A histidine on a helix of the damage-inducible protein DinB from Planctomycetota marked the site studied here, with more histidines nearby and a loop of glycines and arginines alongside. The binder was a 63-residue helical miniprotein.

Target sequence: MKKELVEAWRTNNKINLMLIDTITDEGMNATLSKRGGRGVAGEFAHMHNVRRMHIENRAKEHLEGLVKFATGEVPSKAQLKKALKASGKAVEALLVGALEGKPKHRGFKKGIFTTLAYFVSHEAHHRGRILLTLKVSGNTLDKNMQMAIWGWDQI

Starting binder: NLTEEQIAEMHASLDEIEQLIVVLLEIKKSASGSNAKKIQNVIDDLEEIQYKIEDMIDEAMAQ

Structure prediction before any mutation:
């Protein structure tokens, strides 16, 4: 159970890293909003900040070293990858700690599968917005990569 | 403190906003000049509302 839980979460995080690697610099700067919406880079920053928010309230001992991106900040690919790797490890520690009944590691009331599903679903929603933003800005993700991010047995 | 029903209503509103944005993006493809700009302004307004609602939900769910 622990191994499969960790693999599912890591697969989700690898998808984010694969996207950041594949998206062009122009694509990373793309926005739907002209007045200060998040845009592609901002959506990845938001995913990380939400992970950090959950860690702060659910497993605070894993908060150290998790940077917080400011509203409207447009982080570089390197900053986003570093942040998502760090918060990815923190969420993994929350999931494992909650599974093992470790003190100060609190998932959702319904249990560990709901906790994992919430984090994965939240980020899948924001990846959907990223892909939409790329499409409407003329930076459409390569078709093979669009398919590859669904290959959960291969990631 | 937000109730489960209030959160569900907020999610329903987010779904409606997203559908409106998709429709507006499609209409914008064939619009030009001031009409395209007007459509973009509405998209921008809808996104601002969307982000505010999302932040409220995210904060509630992180408690």
């Amino acid at each position: 159970m622990k191994k499969e839980l960790v693999e599912a979460w890591r697969t989700n995080n690898k998808i984010n890293l694969m996207l950041i690697d594949t998206i062009t610099d122009e694509g990373m700067n793309a926005t739907l909003s002209k007045r200060g919406g998040r845009g592609v880079a901002g959506e990845f920053a938001h995913m990380h900040n939400v992970r950090r928010m959950h860690i702060e309230n659910r497993a605070k001992e894993h908060l150290e070293g998790l940077v917080k991106f400011a509203t409207g900040e447009v982080p570089s690919k390197a900053q986003l990858k570093k942040a998502l790797k760090a918060s990815g490890k923190a969420v993994e520690a929350l999931l494992v700690g909650a599974l093992e009944g470790k003190p100060k590691h609190r998932g959702f009331k319904k249990g560990i599968f709901t906790t994992l599903a919430y984090f994965v679903s939240h980020e899948a929603h924001h990846r959907g917005r990223i892909l939409l933003t790329l499409k409407v800005s003329g930076n459409t993700l390569d078709k093979n990569m669009q398919m590859a991010i669904w290959g959960w047995d291969q990631i | 403190n937000l109730t489960e029903e209030q959160i569900a209503e907020m999610h329903a509103s987010l779904d409606e906003i997203e559908q409106l944005i998709v429709v507006l993006l499609e209409i914008k493809k064939s619009a030009s000049g001031s009409n395209a700009k007007k459509i973009q302004n509405v998209i921008d307004d809808l996104e601002e509302i969307q982000y505010k609602i999302e932040d409220m939900i995210d904060e509630a769910m992180a408690q």

All structures were computed, and every outcome came from comparing predicted interfaces rather than from measurement.

The binder's second helix ran from the target's loop, L32 to R38, past H46 and H122 to the helix bearing M53 and N57. Each design edited the reference, meaning the best binder so far. Edited residues belong to the binder, and their contact partners to the target.

## Design 1: E54->G

E54, on the second helix, formed salt bridges with the target's R38 and R129. With glycine there, predicted binding was weaker. G54 made no lasting contact, and the binder's E47 and Y51 lost hydrogen bonds to the loop backbone. Glycine removed the charge pairing and probably loosened the helix too.

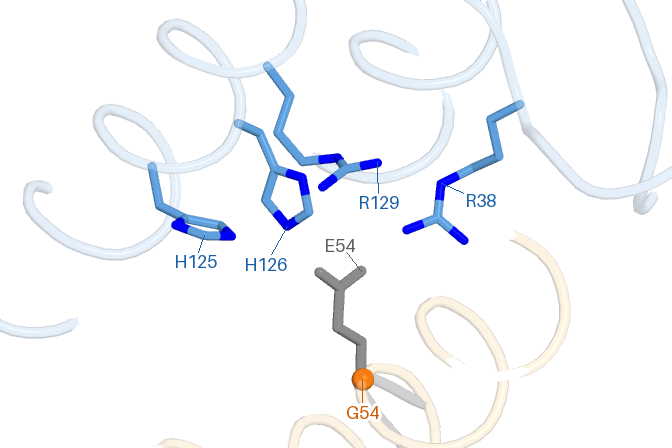
E54->G near target R38, H125, H126 and R129, with the old side chain gray, the new one orange and target residues blue. The close-ups each come from a single predicted structure, whose polar contacts are dashed; the text follows the consensus of the predictions, so the two can differ.

## Design 2: Q63->Y

The terminal Q63 hydrogen-bonded through its backbone to the target's R106. The tyrosine variant was expected to be a much weaker binder. The model could not place it reliably, and the loss of a backbone bond, which tyrosine could also make, was no clear explanation.

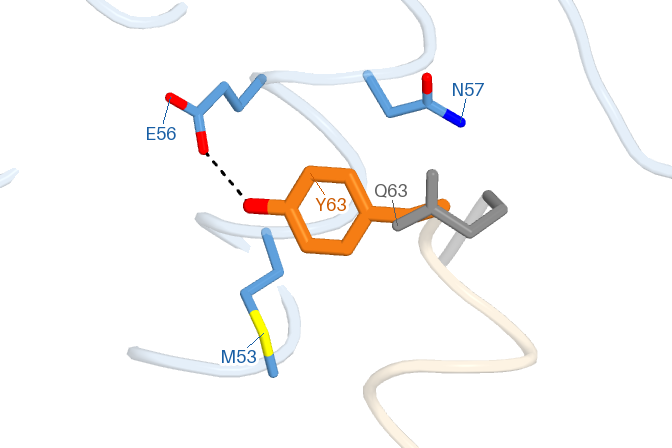
Q63->Y beside target M53, E56 and N57.

## Design 3: Q40->V, Q50->H, D55->Y

On the second helix, Q40 hydrogen-bonded to the backbone of target L32 and lay against K34. Q50 grazed R129, and D55 grazed R38 and H46. The modelled interface deteriorated sharply. No reliable pose emerged, and although valine cannot make glutamine's side-chain hydrogen bond, no single edit could be blamed.

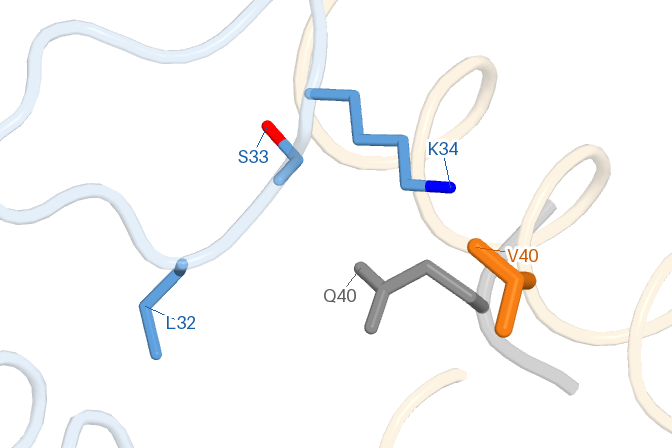
Q40->V beside target L32, S33 and K34.

## Design 4: S13->A

S13, on the first helix, had no persistent contact with the target. By the model, the alanine variant was less likely to bind. Its placement was uncertain, and the contacts offered no explanation.

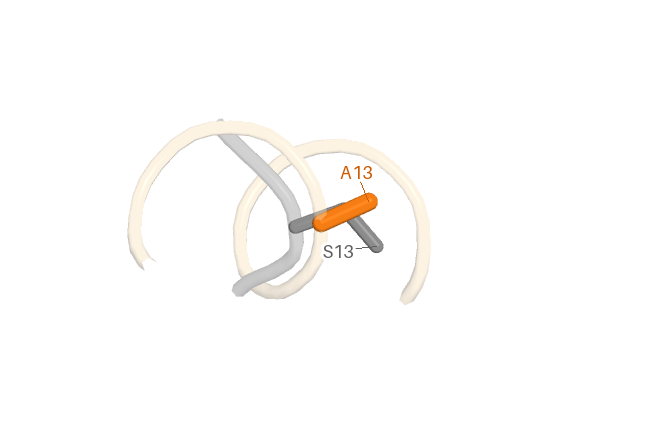
S13->A, with no target residue near enough to draw.

## Design 5: Y51->F

Y51 rested on the target's G37 and R38 and hydrogen-bonded to the R38 backbone. Predicted binding was essentially unchanged. F51 kept the packing and also touched R129, suggesting that the hydroxyl was dispensable. The reference retained tyrosine.

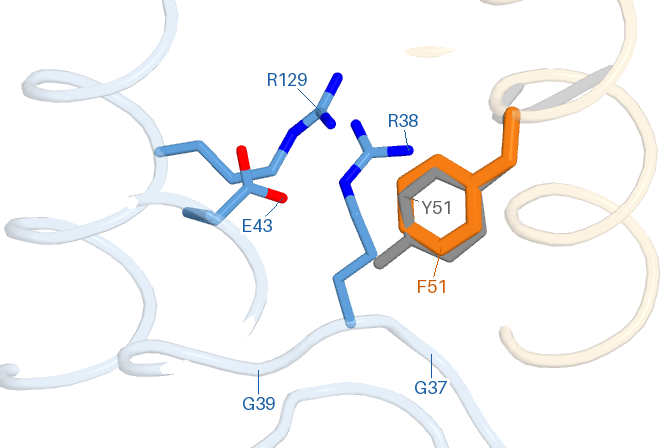
Y51->F near target G37, R38 and R129.

## Design 6: A62->I

A62, ending the second helix, nestled against target M53 and H54, its backbone bonded to N57. Isoleucine made predicted binding far weaker. No dependable pose was found, perhaps because a bulky, branched side chain did not fit there.

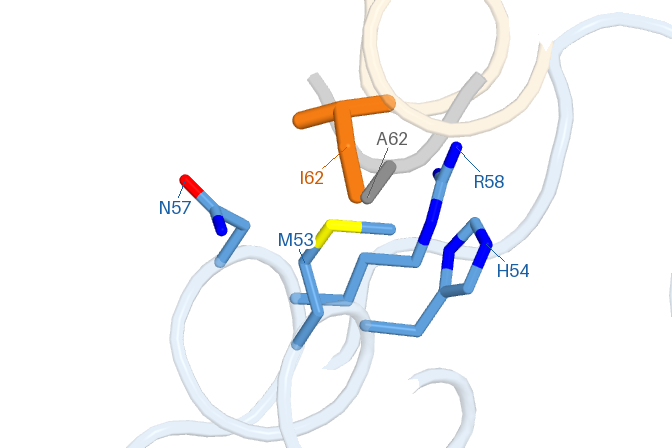
A62->I among target M53, H54, N57 and R58.

## Design 7: E54->D

This edit shortened the acid that bridged the target's R38 and R129. The modelled interface deteriorated. D54 kept both salt bridges and added a hydrogen bond to H46, but the binder's E47 lost its bond to the S33 backbone. The shorter reach may have forced a less favorable fit.

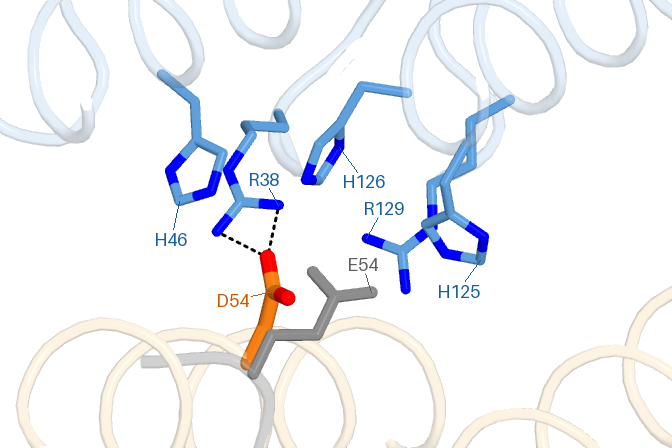
E54->D near target R38, H46 and R129.

## Design 8: E47->L

E47, midway along the second helix, lay against target L32 and S33 and hydrogen-bonded to the S33 backbone. The leucine variant was expected to be a stronger binder and became the reference. L47 kept the packing without the hydrogen bond. Elsewhere, binder D55 gained a salt bridge to R38, while Y51 lost its bond to that residue's backbone. A hydrocarbon side chain probably suited L32 better than a charge, which is costly to shield from water.

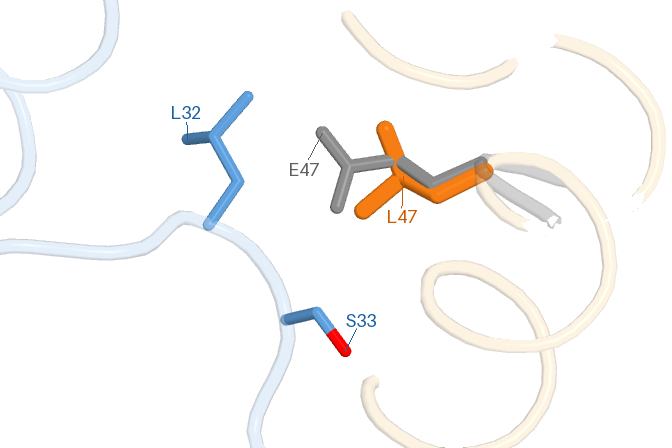
E47->L against target L32 and S33.

## Design 9: Q40->E

Q40 bonded to the target's L32 backbone and leaned on K34. Glutamate left the design less likely to bind, by the model. E40 only brushed S33 and K34, and binder D44 lost its hold on those residues. A carboxylate cannot donate a hydrogen bond to a backbone carbonyl, which may explain the loss.

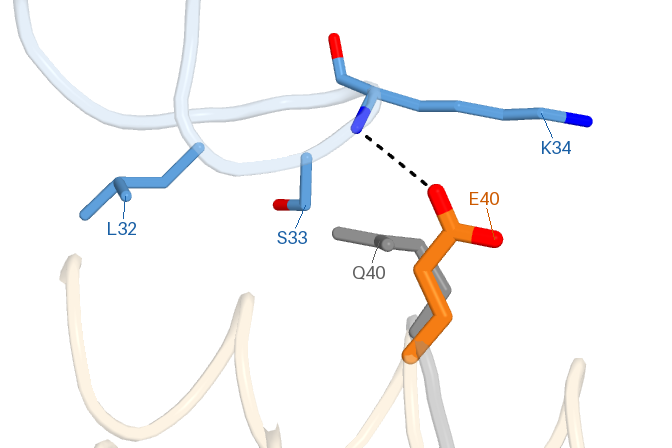
Q40->E near target L32, S33 and K34.

## Design 10: E48->T, Y51->R, E59->L

E48 formed a salt bridge with target R35, Y51 covered G37 and R38, and E59 touched M53. The modelled interface was about as good as before, and the reference stood. T48 only skimmed the loop, R51 lay against R38, and L59 still met M53. Binder L47 gained packing on G36 and G37 while Q40 and D44 lost loop contacts, so gains and losses may have cancelled.

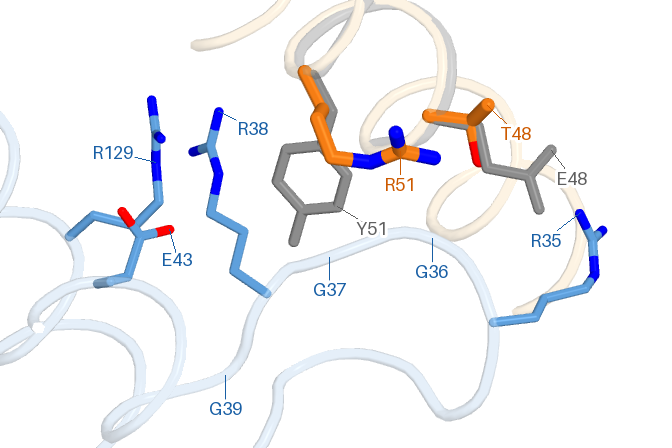
Y51->R and E48->T along target R35, G36, G37 and R38.

## Design 11: Q40->F, E48->I, Y51->F

These residues all faced the target's loop: Q40 at L32 and K34, E48 at R35, and Y51 at G37 and R38. Predicted binding was much weaker. F40 touched K34 without bonding to L32, I48 gave up the salt bridge, and F51 packed as in design 5. Since Y51->F alone had been neutral in the starting binder, the lost polar contacts at 40 and 48 were the likelier causes.

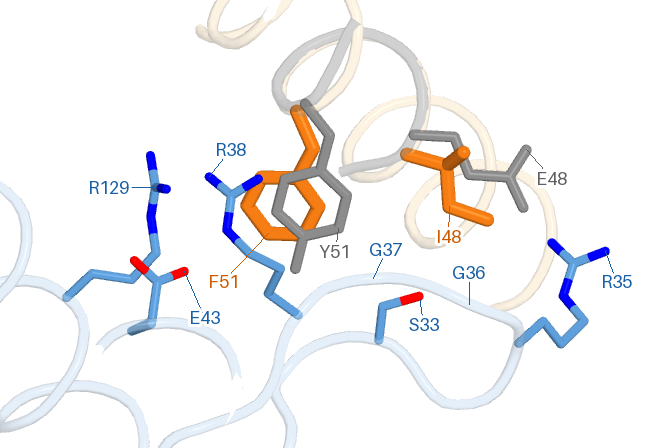
Y51->F and E48->I near target S33, R35, G37 and R38.

## Design 12: V42->R

V42, on the second helix, had no regular partner on the target. With arginine, the modelled interface improved, and this design became the reference. R42 had no partner either. Binder Y51 regained its bond to the R38 backbone and Q50 lost one to R129. The benefit was presumably indirect, perhaps because arginine favors a helix more than valine does.

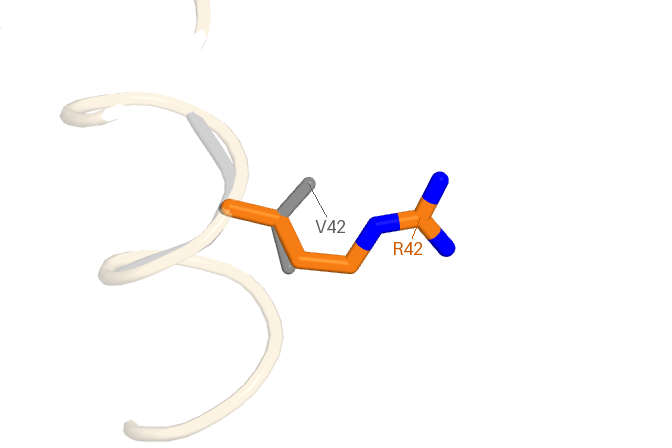
V42->R, with no target residue close enough to show.

## Design 13: A62->S

A62 sat against target M53 and H54, with a backbone bond to N57. Serine left predicted binding much the same and was not kept. S62 preserved those contacts and added a hydrogen bond to N57. Taken with design 6, this suggested that small size mattered more than polarity.

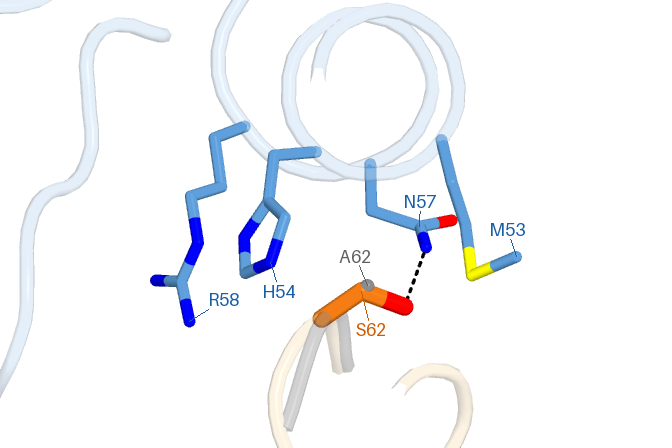
A62->S beside target M53, H54 and N57.

## Design 14: D55->S

In the reference, D55 formed a salt bridge with target R38. The serine variant was about as likely to bind, by the model, and the reference stayed. S55 made no sustained contact. The bridge apparently added little, possibly because binder E54 already paired with R38.

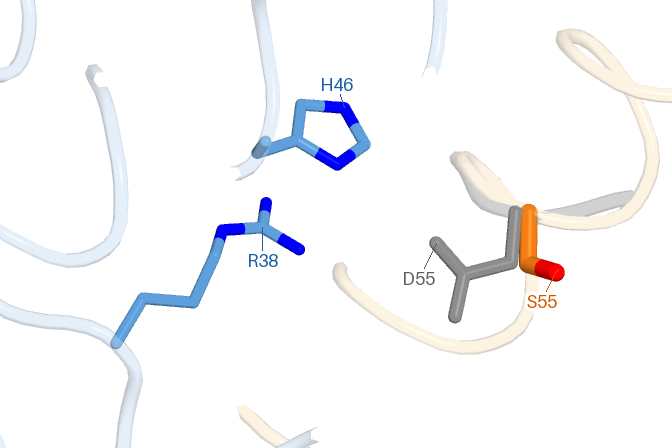
D55->S near target R38 and H46.

## Design 15: D58->Q

D58, late in the second helix, hydrogen-bonded to target H46 and H122 and touched V50. The glutamine variant was expected to be a far weaker binder. Q58 still touched V50 but bonded to H54 and Y118 instead, and binder A62 lost its backbone bond to N57. The original histidine pair seemed to need a carboxylate.

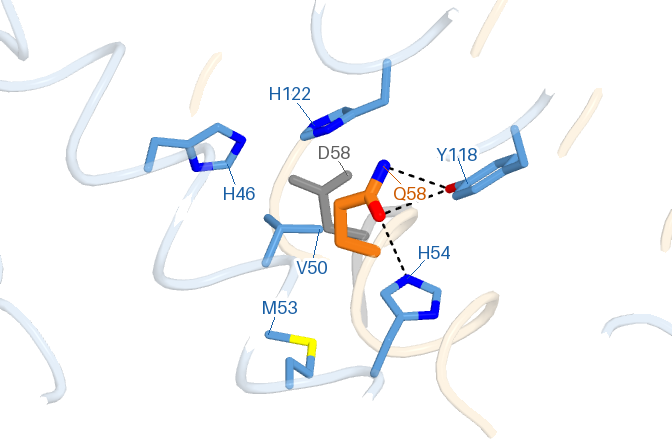
D58->Q among target H46, V50, H54, Y118 and H122.

## Design 16: D58->E

This edit lengthened the acid held by target H46 and H122. Predicted binding was weaker. E58 kept both hydrogen bonds and reached H126 as well. The smaller loss than with glutamine suggested that charge mattered, while the extra length may have strained the fit.

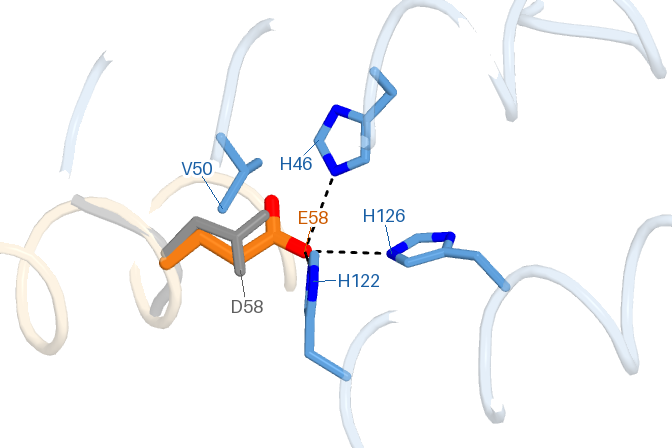
E58, from the edit D58->E, among target H46, V50, H122 and H126.

## Design 17: E54->I

Isoleucine replaced the glutamate lying between target R38 and R129. The modelled interface deteriorated. I54 lost the salt bridges and only grazed R38, H46 and H126. With glycine and aspartate, this pointed to a need for both negative charge and reach.

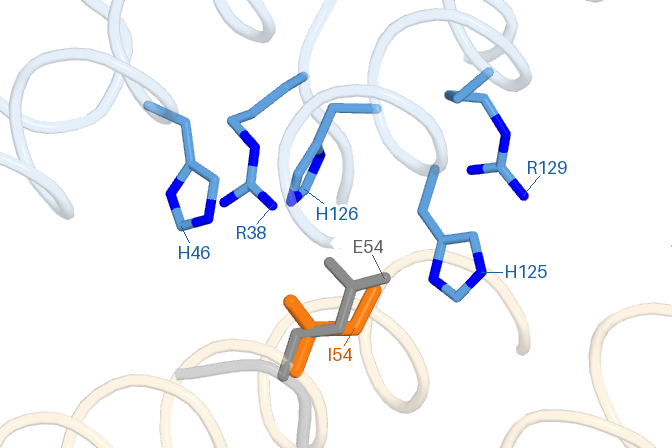
E54->I near target R38, H46, H126 and R129.

## Design 18: Q40->N

This edit shortened the amide that bonded to the target's L32 backbone. By the model, the design was less likely to bind. N40 held no stable contact, and the binder's N41 and E48 lost their links to R35. Asparagine probably fell short of the loop.

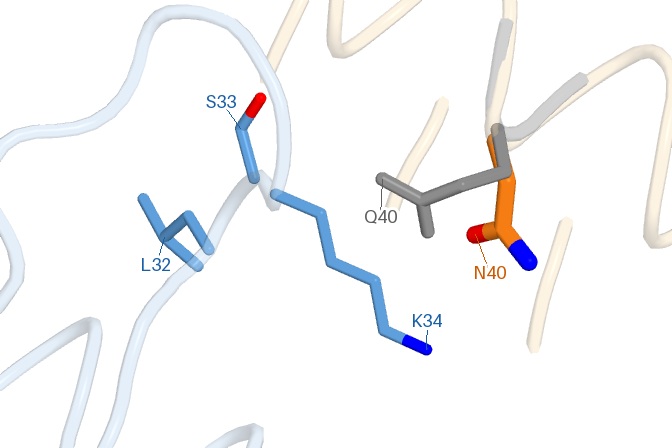
Q40->N beside target L32, S33 and K34.

## Design 19: H11->R, I27->L, Y51->Q

H11 and I27, on the first helix, had no consistent target contact, while Y51 lay on G37 and R38 and bonded to the R38 backbone. Predicted binding was stronger, making this the reference. R11 hydrogen-bonded to target Y118, L27 stayed out of contact, and Q51 rested on R38. Binder L47 gained G36, while Q40 and D44 lost some loop contacts. Arginine's reach may have helped, but no edit was tested alone.

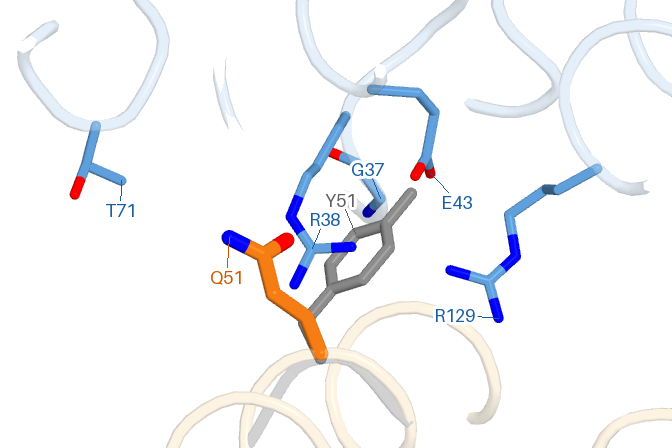
Y51->Q near target G37, R38, E43 and R129.

## What the target wanted

Design 19 was the best overall, carrying H11->R, I27->L, V42->R, E47->L and Y51->Q. Its interface was modelled with confidence, and it was expected to be a much stronger binder than the start.

Final binder: NLTEEQIAEMRASLDEIEQLIVVLLELKKSASGSNAKKIQNRIDDLLEIQQKIEDMIDEAMAQ

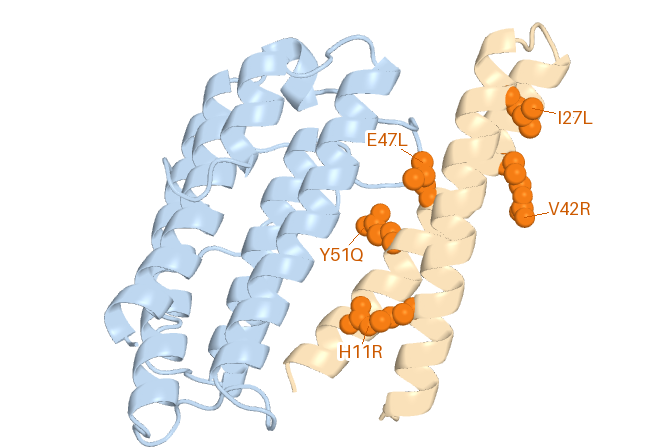
The final complex, with the target pale blue, the binder pale orange and the changed side chains as orange spheres.

The predictions favored acids of specific length: aspartate at binder position 58 for the target's H46 and H122, and glutamate at 54 for R38 and R129. Along the target's loop, they favored glutamine at 40 to reach the L32 backbone and leucine at 47 to pack against L32. Binder D44, D45 and E48 paired with target R35, though none was tested alone.

The model also preferred a small residue at 62 and, for reasons the contacts left unclear, arginine at 42. Arginine at 11 was supported only as part of a group, and positions 51 and 55 appeared more permissive. The predictions argued against bulk at 62, tyrosine at 63, alanine at 13, and changing the length or charge at 40, 54 or 58, even where a substitute added hydrogen bonds.